Reading a minibinder's interface with a sigma factor

The surface this binder covers is largely helical, with greasy side chains bordered by polar and charged ones. It belongs to an RNA polymerase sigma-70 factor from Bacteroidota, and the binder is a small helical protein of 93 residues. All structures here are modelled, so every effect on binding is a prediction rather than a measurement.

Target sequence: MSYPSDAELLDLLKKDGRRAFDTIYRKYWEQLYLYAFRMSADRELAQNIIQDVFVGLWHKLDHLEITALDTYLFQAVKYQVFKHYRNQKFSREVLESQFEEFVVENPISAADSELSQSIFTFINQLPEKRKEIFLMNKLHDLSIEQIAVEMKISKQTVKNQLTSALKQLRLDLNDLMLLLLGLFFW

Starting binder: MPNLKSVKKLGNFVKALLAFLMKIYKRLEKDDDDEELNELIEKQMEELIKAAKKFNKQLKKESKKGKKEPSEELWKMVKNVMISARILINLVL

In silico complex, binder last:
């Protein structure tokens, strides 16, 4: 049986928050969990994030300004994942999880891991603050505005850091490509 | 002297690189876009995918024959894939 529309659920939240909450949880928990797990590569963390998102929703039942329920929930998950990464160093497992999703669609043999890991290595060689900003924007889909607010820096500083991150990766990847071309065409 | 195993490693690296660049490009479209640049990037992505597909097909054919050394045709395909990948790196990053 299909779930009520998000608009109907938002209306129900105002009338009978406990019933609406249970229905929203059932409708969304698995999608949100898979999304959090894909971003975190950590089952316990993904579970905790989903719990925090729904606890936050529960506390807001009487004070709702949500216009699009799915957008609200997925953005809340992104924000929680971002908070955890901001408080911890970047995890190679998150990049590998995103890369493994692509690999499932385009199989790569295990013998190729060394070269493919070079992309992760170049990202990890970025200065810590630049790496954090790059990952928030390019991996976790945070806007420049969101990053600026979160890190308490100007939007221009965020833009400059992103431009610098891309330039550094471009130079590193070009150097690797030239090395490989030279080695194979000598 | 490179062998088919080494050529296969290069092919898989290009696939990983393409996935990475596609992910970066998807995030670039959130800013005010440059339609001409975006069209060029997408065209170059299509060219790289086409070149990679031709390369993989030929690699599979030569691997089935038990060859240890890549043919001249396969080497030409590797070179084309690598050059195309470099162009895409410079367009996206």
């Amino acid at each position: 049986m299909s779930y009520p529309s998000d608009a109907e659920l938002l209306d129900l939240l105002k009338k009978d928050g406990r019933r609406a909450f249970d229905t929203i949880y059932r409708k969304y928990w698995e999608q949100l969990y898979l999304y959090a797990f894909r971003m975190s590569a950590d089952r316990e963390l993904a579970q905790n994030i989903i719990q925090d998102v729904f606890v936050g929703l529960w506390h807001k039942l009487d004070h709702l300004e949500i216009t699009a329920l799915d957008t609200y929930l997925f953005q809340a998950v992104k924000y929680q994942v971002f908070k955890h990464y901001r408080n911890q160093k970047f995890s190679r497992e998150v990049l590998e999880s995103q890369f493994e999703e692509f690999v499932v669609e385009n199989p790569i043999s295990a013998a190729d891991s060394e070269l493919s890991q070079s992309i992760f290595t170049f990202i990890n060689q970025l200065p810590e603050k630049r790496k954090e900003i790059f990952l928030m924007n390019k991996l976790h889909d945070l806007s420049i505005e969101q990053i600026a607010v979160e890190m308490k820096i100007s939007k221009q500083t965020v833009k400059n850091q992103l431009t610098s991150a891309l330039k550094q990766l471009r130079l590193d990847l070009n150097d690797l490509m030239l090395l490989l071309l030279g080695l194979f065409f000598w | 002297m490179p062998n088919l195993k080494s050529v296969k490693k290069l092919g898989n690296f290009v696939k990983a690189l393409l996935a990475f660049l596609m992910k970066i490009y998807k995030r670039l479209e959130k800013d005010d876009d440059d339609e001409e640049l975006n069209e060029l990037i997408e065209k170059q992505m299509e060219e790289l995918i086409k070149a990679a597909k031709k390369f993989n097909k030929q690699l599979k054919k030569e691997s089935k024959k038990g060859k240890k050394e890549p043919s001249e045709e396969l080497w030409k395909m590797v070179k084309n894939v690598m050059i195309s990948a470099r162009i895409l790196i410079n367009l996206v990053l």

Substitutions are always in the binder, and each variant is built on and compared with the current lead, initially the starting design.

Q: What do Asn12 to Gln, Leu17 to Arg and Ala19 to Met do to the interaction?

A: They are predicted to loosen it greatly, leaving no reliable bound structure. In the lead, Asn12 hydrogen-bonds to target Asp112, Leu17 rests against target Ile119 and Leu173, and Ala19 has no steady partner. Burying arginine's charge in that greasy site is a plausible cause, though the substitutions are not tested separately. The starting design stays.

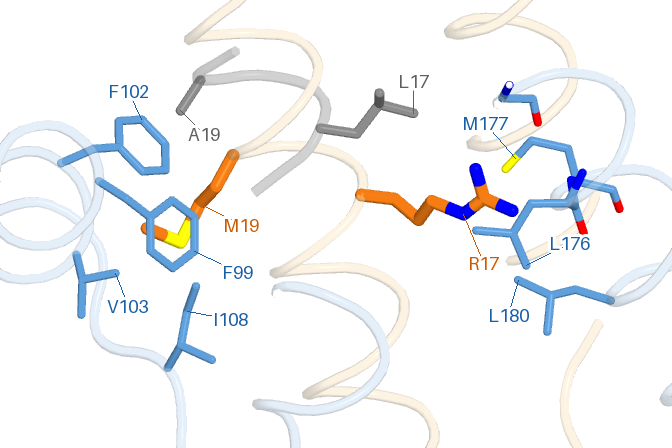
Leu17 to Arg and Ala19 to Met, overlaid on the earlier pose near target Phe99, Phe102 and Leu173, with old side chains gray, new ones orange and target residues blue. The close-ups each come from a single predicted structure, whose polar contacts are dashed; the text follows the consensus of the predictions, so the two can differ.

Q: How would you describe the impact of Ala19 to Glu, Ile24 to Val and Glu46 to Lys?

A: Positive, the prediction says. Positions 19 and 46 previously lacked steady contacts; now Glu19 lies against target Phe99 and Lys46 against target Gln98. The smaller Val24 keeps target Lys138 but lets go of Phe134. Binder Arg27 and Asp31 also gain hydrogen bonds, to the backbone of target Asp141 and to Asn137, respectively. The broader interface may explain the gain, and all three substitutions enter the current lead.

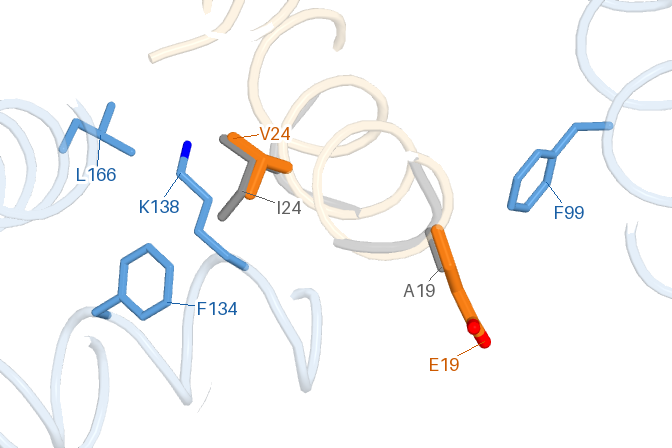
Ile24 to Val and Ala19 to Glu near target Phe99, Phe134 and Lys138, with the old binder overlaid on the new pose.

Q: In what direction, if any, would Lys43 to Phe, Lys60 to Arg and Ile89 to Leu move binding?

A: Predicted binding stays about where it is. Phe43 adds target Tyr85 to the existing Phe90 contact, and Arg60 trades a faint touch on target Glu105 for a hydrogen bond to Asn106. Leu89 keeps target Leu173 but exchanges Arg170 and Met177 for Asn174. Gains and losses may cancel, and the lead is unchanged.

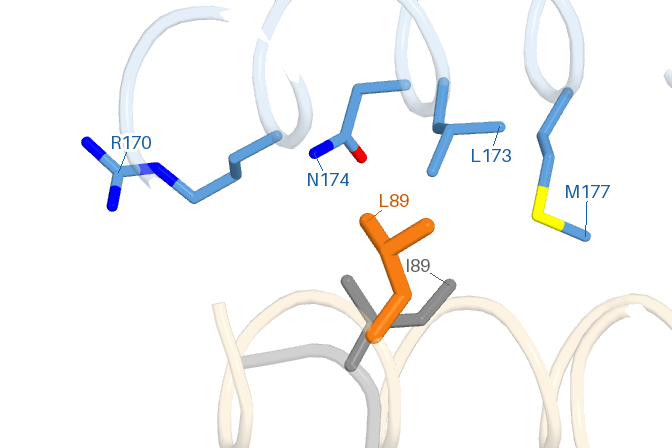
Ile89 to Leu beside target Arg170, Leu173, Asn174 and Met177.

Q: Suppose Arg27 to Ile, Glu42 to Asp and Arg86 to Trp were introduced. What would happen?

A: Binding is expected to weaken sharply, and the binder adopts a different pose. Arg27 had a salt bridge with target Asp141, which isoleucine cannot form; Ile27 meets target Phe134 instead. The shorter Asp42 loses target Leu95, while Trp86 keeps arginine's partners and adds target Leu181. The lost polar anchor is a reasonable suspect, but it is not isolated. None is kept.

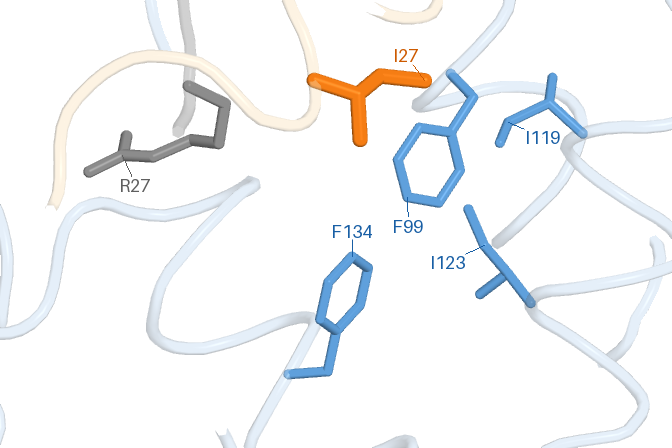
Arg27 to Ile with target Phe99, Ile119, Ile123 and Phe134, the old binder overlaid on the new pose.

Q: What do Val24 to Phe, Lys43 to Leu and Leu93 to Lys do to the interaction?

A: They loosen it severely in the model, which finds no dependable pose. In the lead, these positions touch target Lys138, Phe90, and Leu169 with Arg170, respectively. Phenylalanine might crowd position 24, or Lys93 might be repelled by target Arg170, but without a pose both remain guesses. The lead stands.

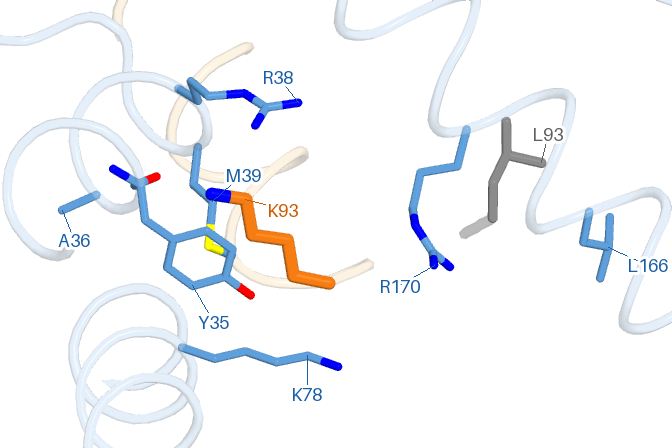
Leu93 to Lys, overlaid on the earlier pose near target Leu166 and Arg170.

Q: How would you describe the impact of Glu42 to Asp, Asn56 to Ile and Ile87 to Lys?

A: Most likely very negative, as the modelled complex loses any convincing arrangement. Isoleucine cannot reproduce the side-chain hydrogen bond from Asn56 to target Asn106, and aspartate has less reach toward target Leu95. Ile87 has no steady target contact, so a lysine there might act through the binder's own fold. The blame cannot be divided, and all three are dropped.

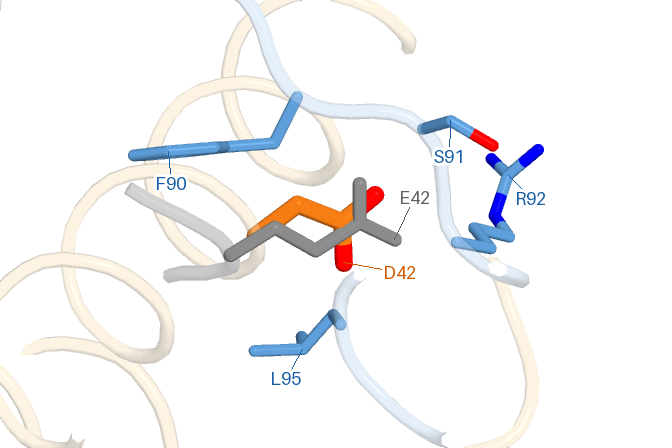
Glu42 to Asp, overlaid on the earlier pose near target Phe90, Ser91, Arg92 and Leu95.

Q: In what direction, if any, would Lys15 to Ile move binding?

A: Steeply downward, by prediction, with no trustworthy pose remaining. Lys15 lies along target Phe102, Asn106 and Ile108. In this lead, at least, a long, flexible side chain with a polar tip seems to suit that spot better than a short, branched one. Lysine stays.

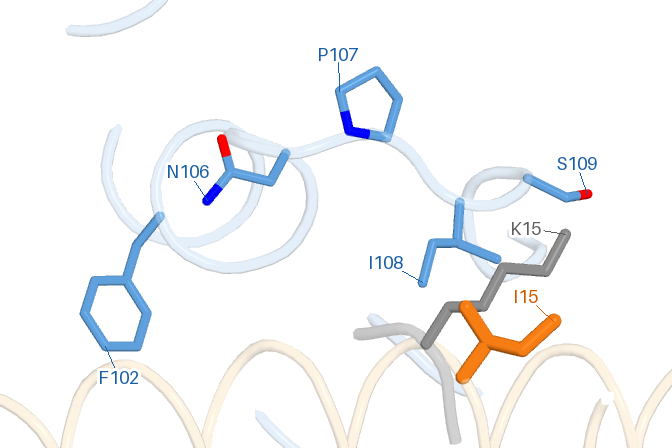
Lys15 to Ile beside target Phe102, Asn106, Pro107 and Ile108.

Q: Suppose Lys23 to Ile, Trp75 to Met and Val78 to Ile were introduced. What would happen?

A: Binding is predicted to improve, with a shift in pose. Position 23 moves from target Leu139 to Phe90, an aromatic partner suited to isoleucine. Met75 gives up target Phe184 but keeps Phe185, which position 78 also continues to touch. Binder Lys15 gains a hydrogen bond to the backbone of target Asn106, though Val24 and Arg27 lose some contacts. The reseating as a whole may be responsible, and this variant becomes the current lead.

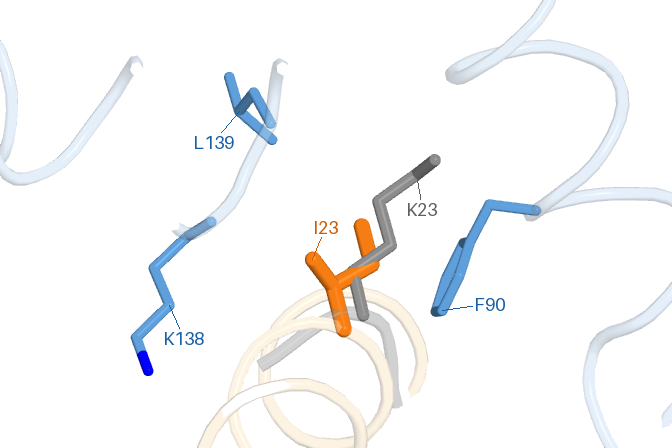
Lys23 to Ile with target Phe90, Lys138 and Leu139.

Q: What do Met82 to Leu, Arg86 to Ile and Leu93 to Trp do to the interaction?

A: The model has them loosening it considerably. Met82 spanned target Met177, Leu180 and Leu181, whereas leucine reaches only Leu181. Ile86 keeps target Met177 but loses Leu178 and the hydrogen bond to Asn174. Trp93 adds target Leu166 and Leu173, yet that apparently cannot offset thinner packing along the binder's third helix. The lead is retained.

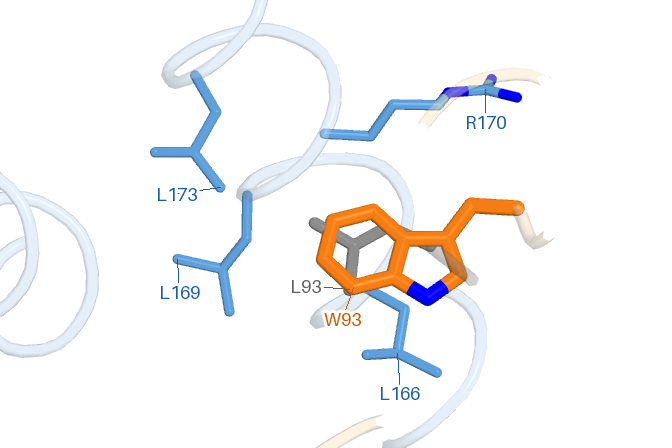
Leu93 to Trp among target Leu166, Leu169, Arg170 and Leu173.

Q: How would you describe the impact of Lys26 to Met, Arg86 to Lys and Leu93 to Tyr?

A: Strongly negative, as computed. Position 26 leaves target Phe90 for the target's Phe82 and Arg86. Binder Lys86 holds only target Leu178, losing Met177 and Asn174, while Tyr93 swaps target Leu169 for Leu166. Several footholds change together, so no single cause emerges, and none of this is carried forward.

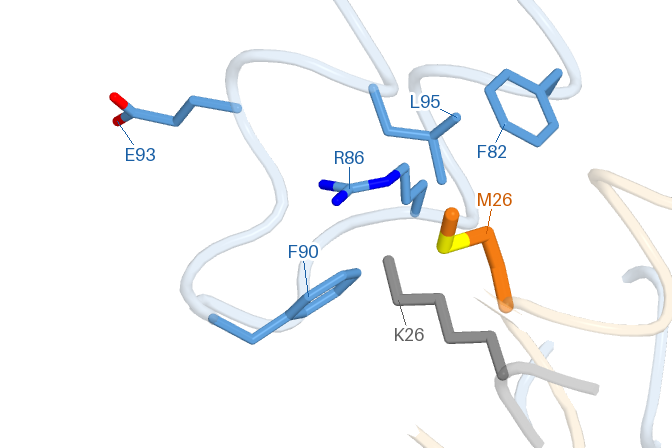
Lys26 to Met near the target's Phe82, Arg86 and Phe90.

Q: In what direction, if any, would Ala16 to Pro move binding?

A: Far downward, in the prediction. Alanine only grazes target Ser116 and Ile119, and proline sits more firmly on Ser116. However, proline lacks the backbone NH that a helix needs for hydrogen bonding, so distortion of the binder's first helix is a likely explanation. Alanine remains.

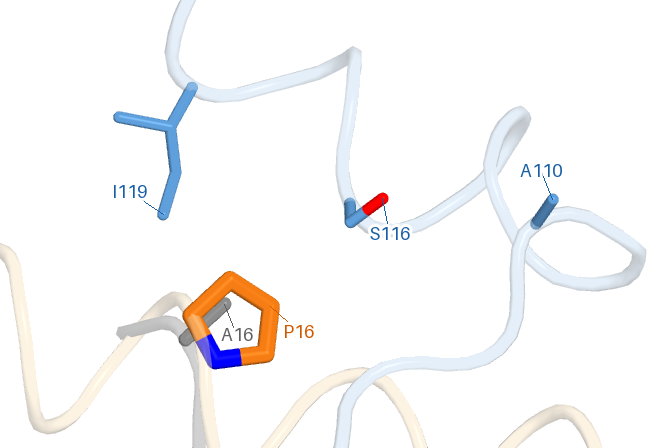
Ala16 to Pro beside target Ala110, Ser116 and Ile119.

Q: Suppose Arg86 to Met were introduced. What would happen?

A: Probably little change in modelled binding. Methionine loses the hydrogen bond to target Asn174 but still covers Met177 and Leu178, and some contacts elsewhere lapse. That bond therefore looks dispensable, and its loss alone is unlikely to explain the Ile86 and Lys86 variants. The lead keeps arginine.

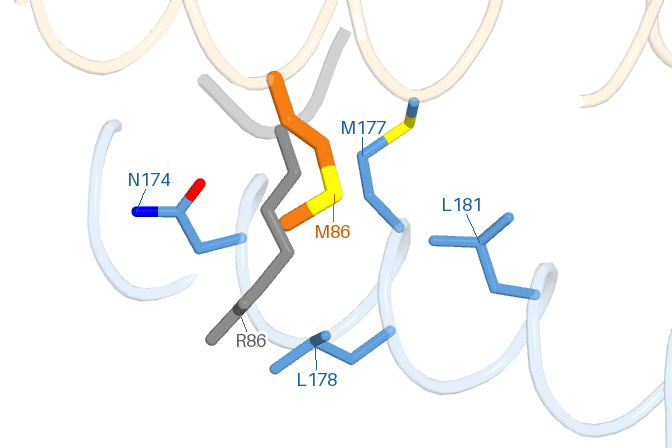
Arg86 to Met beside target Asn174, Met177, Leu178 and Leu181.

Q: What does Leu28 to Gln do to the interaction?

A: It is predicted to tighten it. Both side chains merely brush target Lys138, while binder Lys26 loses target Phe90 and binder Asn56 loses target Phe102, so the contacts do not explain the gain. A polar residue may simply suit this loop better. Gln28 joins the current lead.

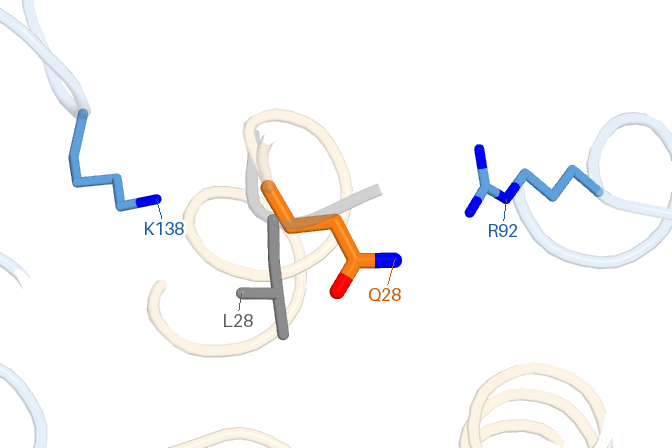
Leu28 to Gln near target Arg92 and Lys138, with the old binder overlaid on the new pose.

Q: How would you describe the impact of Lys9 to Glu, Lys15 to Ile and Lys43 to Ala?

A: Negligible, according to the model. Position 9 stays at the fringe near target Leu115, and position 43 has no steady contact before or after. Ile15 keeps only target Phe102, losing Ile108 and the hydrogen bonds to the Val103 and Asn106 backbone. This same substitution was very costly earlier, so either the newer lead or the accompanying changes may cushion it. The lead does not change.

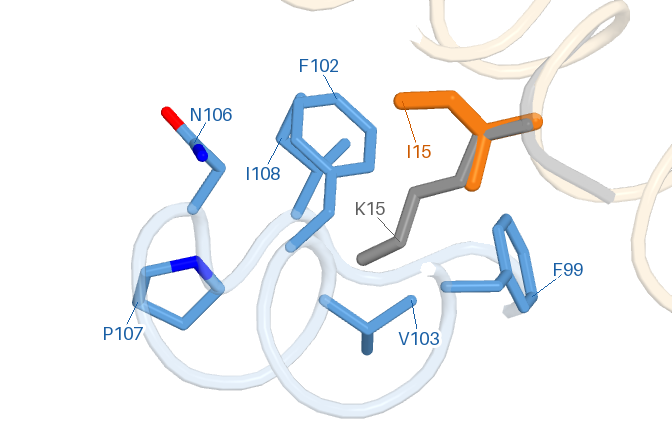
Lys15 to Ile with target Phe102, Val103, Asn106 and Ile108.

Q: In what direction, if any, would Leu18 to Ile move binding?

A: Hardly either way, as predicted. Leucine touches target Phe99 and Phe102, and isoleucine only Phe102. New contacts elsewhere, including binder Phe20 against target Leu173, may compensate. Leucine stays.

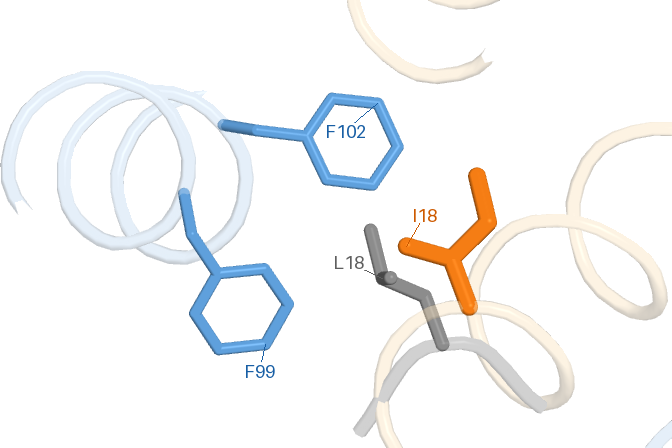
Leu18 to Ile beside target Phe99 and Phe102.

The best design overall is the Gln28 variant, which also carries Glu19, Ile23, Val24, Lys46, Met75 and Ile78. Its interface is modelled with confidence, and its predicted binding is far better than the starting design's.

Final binder: MPNLKSVKKLGNFVKALLEFLMIVYKRQEKDDDDEELNELIEKQMKELIKAAKKFNKQLKKESKKGKKEPSEELMKMIKNVMISARILINLVL

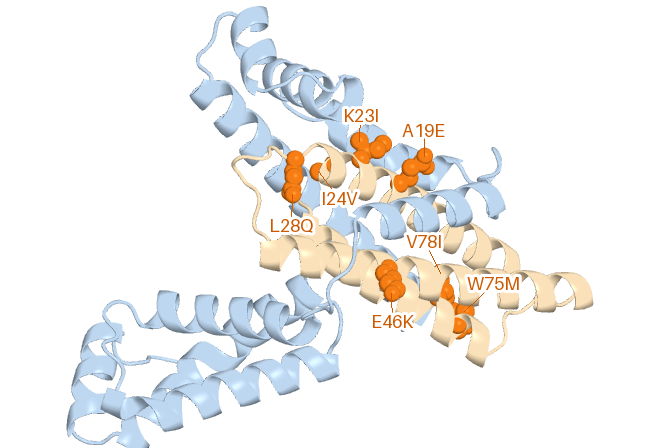
The final complex, with the target pale blue, the binder pale orange and side chains that differ from the start as orange spheres.

What does this target want? The predictions favor broad hydrophobic coverage. Binder Leu10, Phe13, Leu17 and Phe20 cover target Leu115, Ile119, Ile123, Phe134, Leu173 and Leu180. Binder Leu18, Met22, Met45 and Ile49 meet target Leu95, Phe99 and Phe102. Binder Met75, Ile78, Met82, Ile89 and Leu93 follow the target from Phe185 back to Leu169. Position 86 accepts a long arginine or methionine lying across target Met177 and Leu178.

At the edges, the models favor polar side chains: binder Lys15 and Asn56 by target Asn106, Arg27 by target Lys138 and Asp141, Asn90 by target Asn174, and glutamine in the loop at 28.

The clearest thing to avoid is proline at binder position 16, while isoleucine at 15 is risky depending on context. Arginine at 17, isoleucine at 27, aspartate at 42, leucine at 82, and lysine or aromatics at 93 also deserve caution, although their large predicted losses all come alongside other substitutions.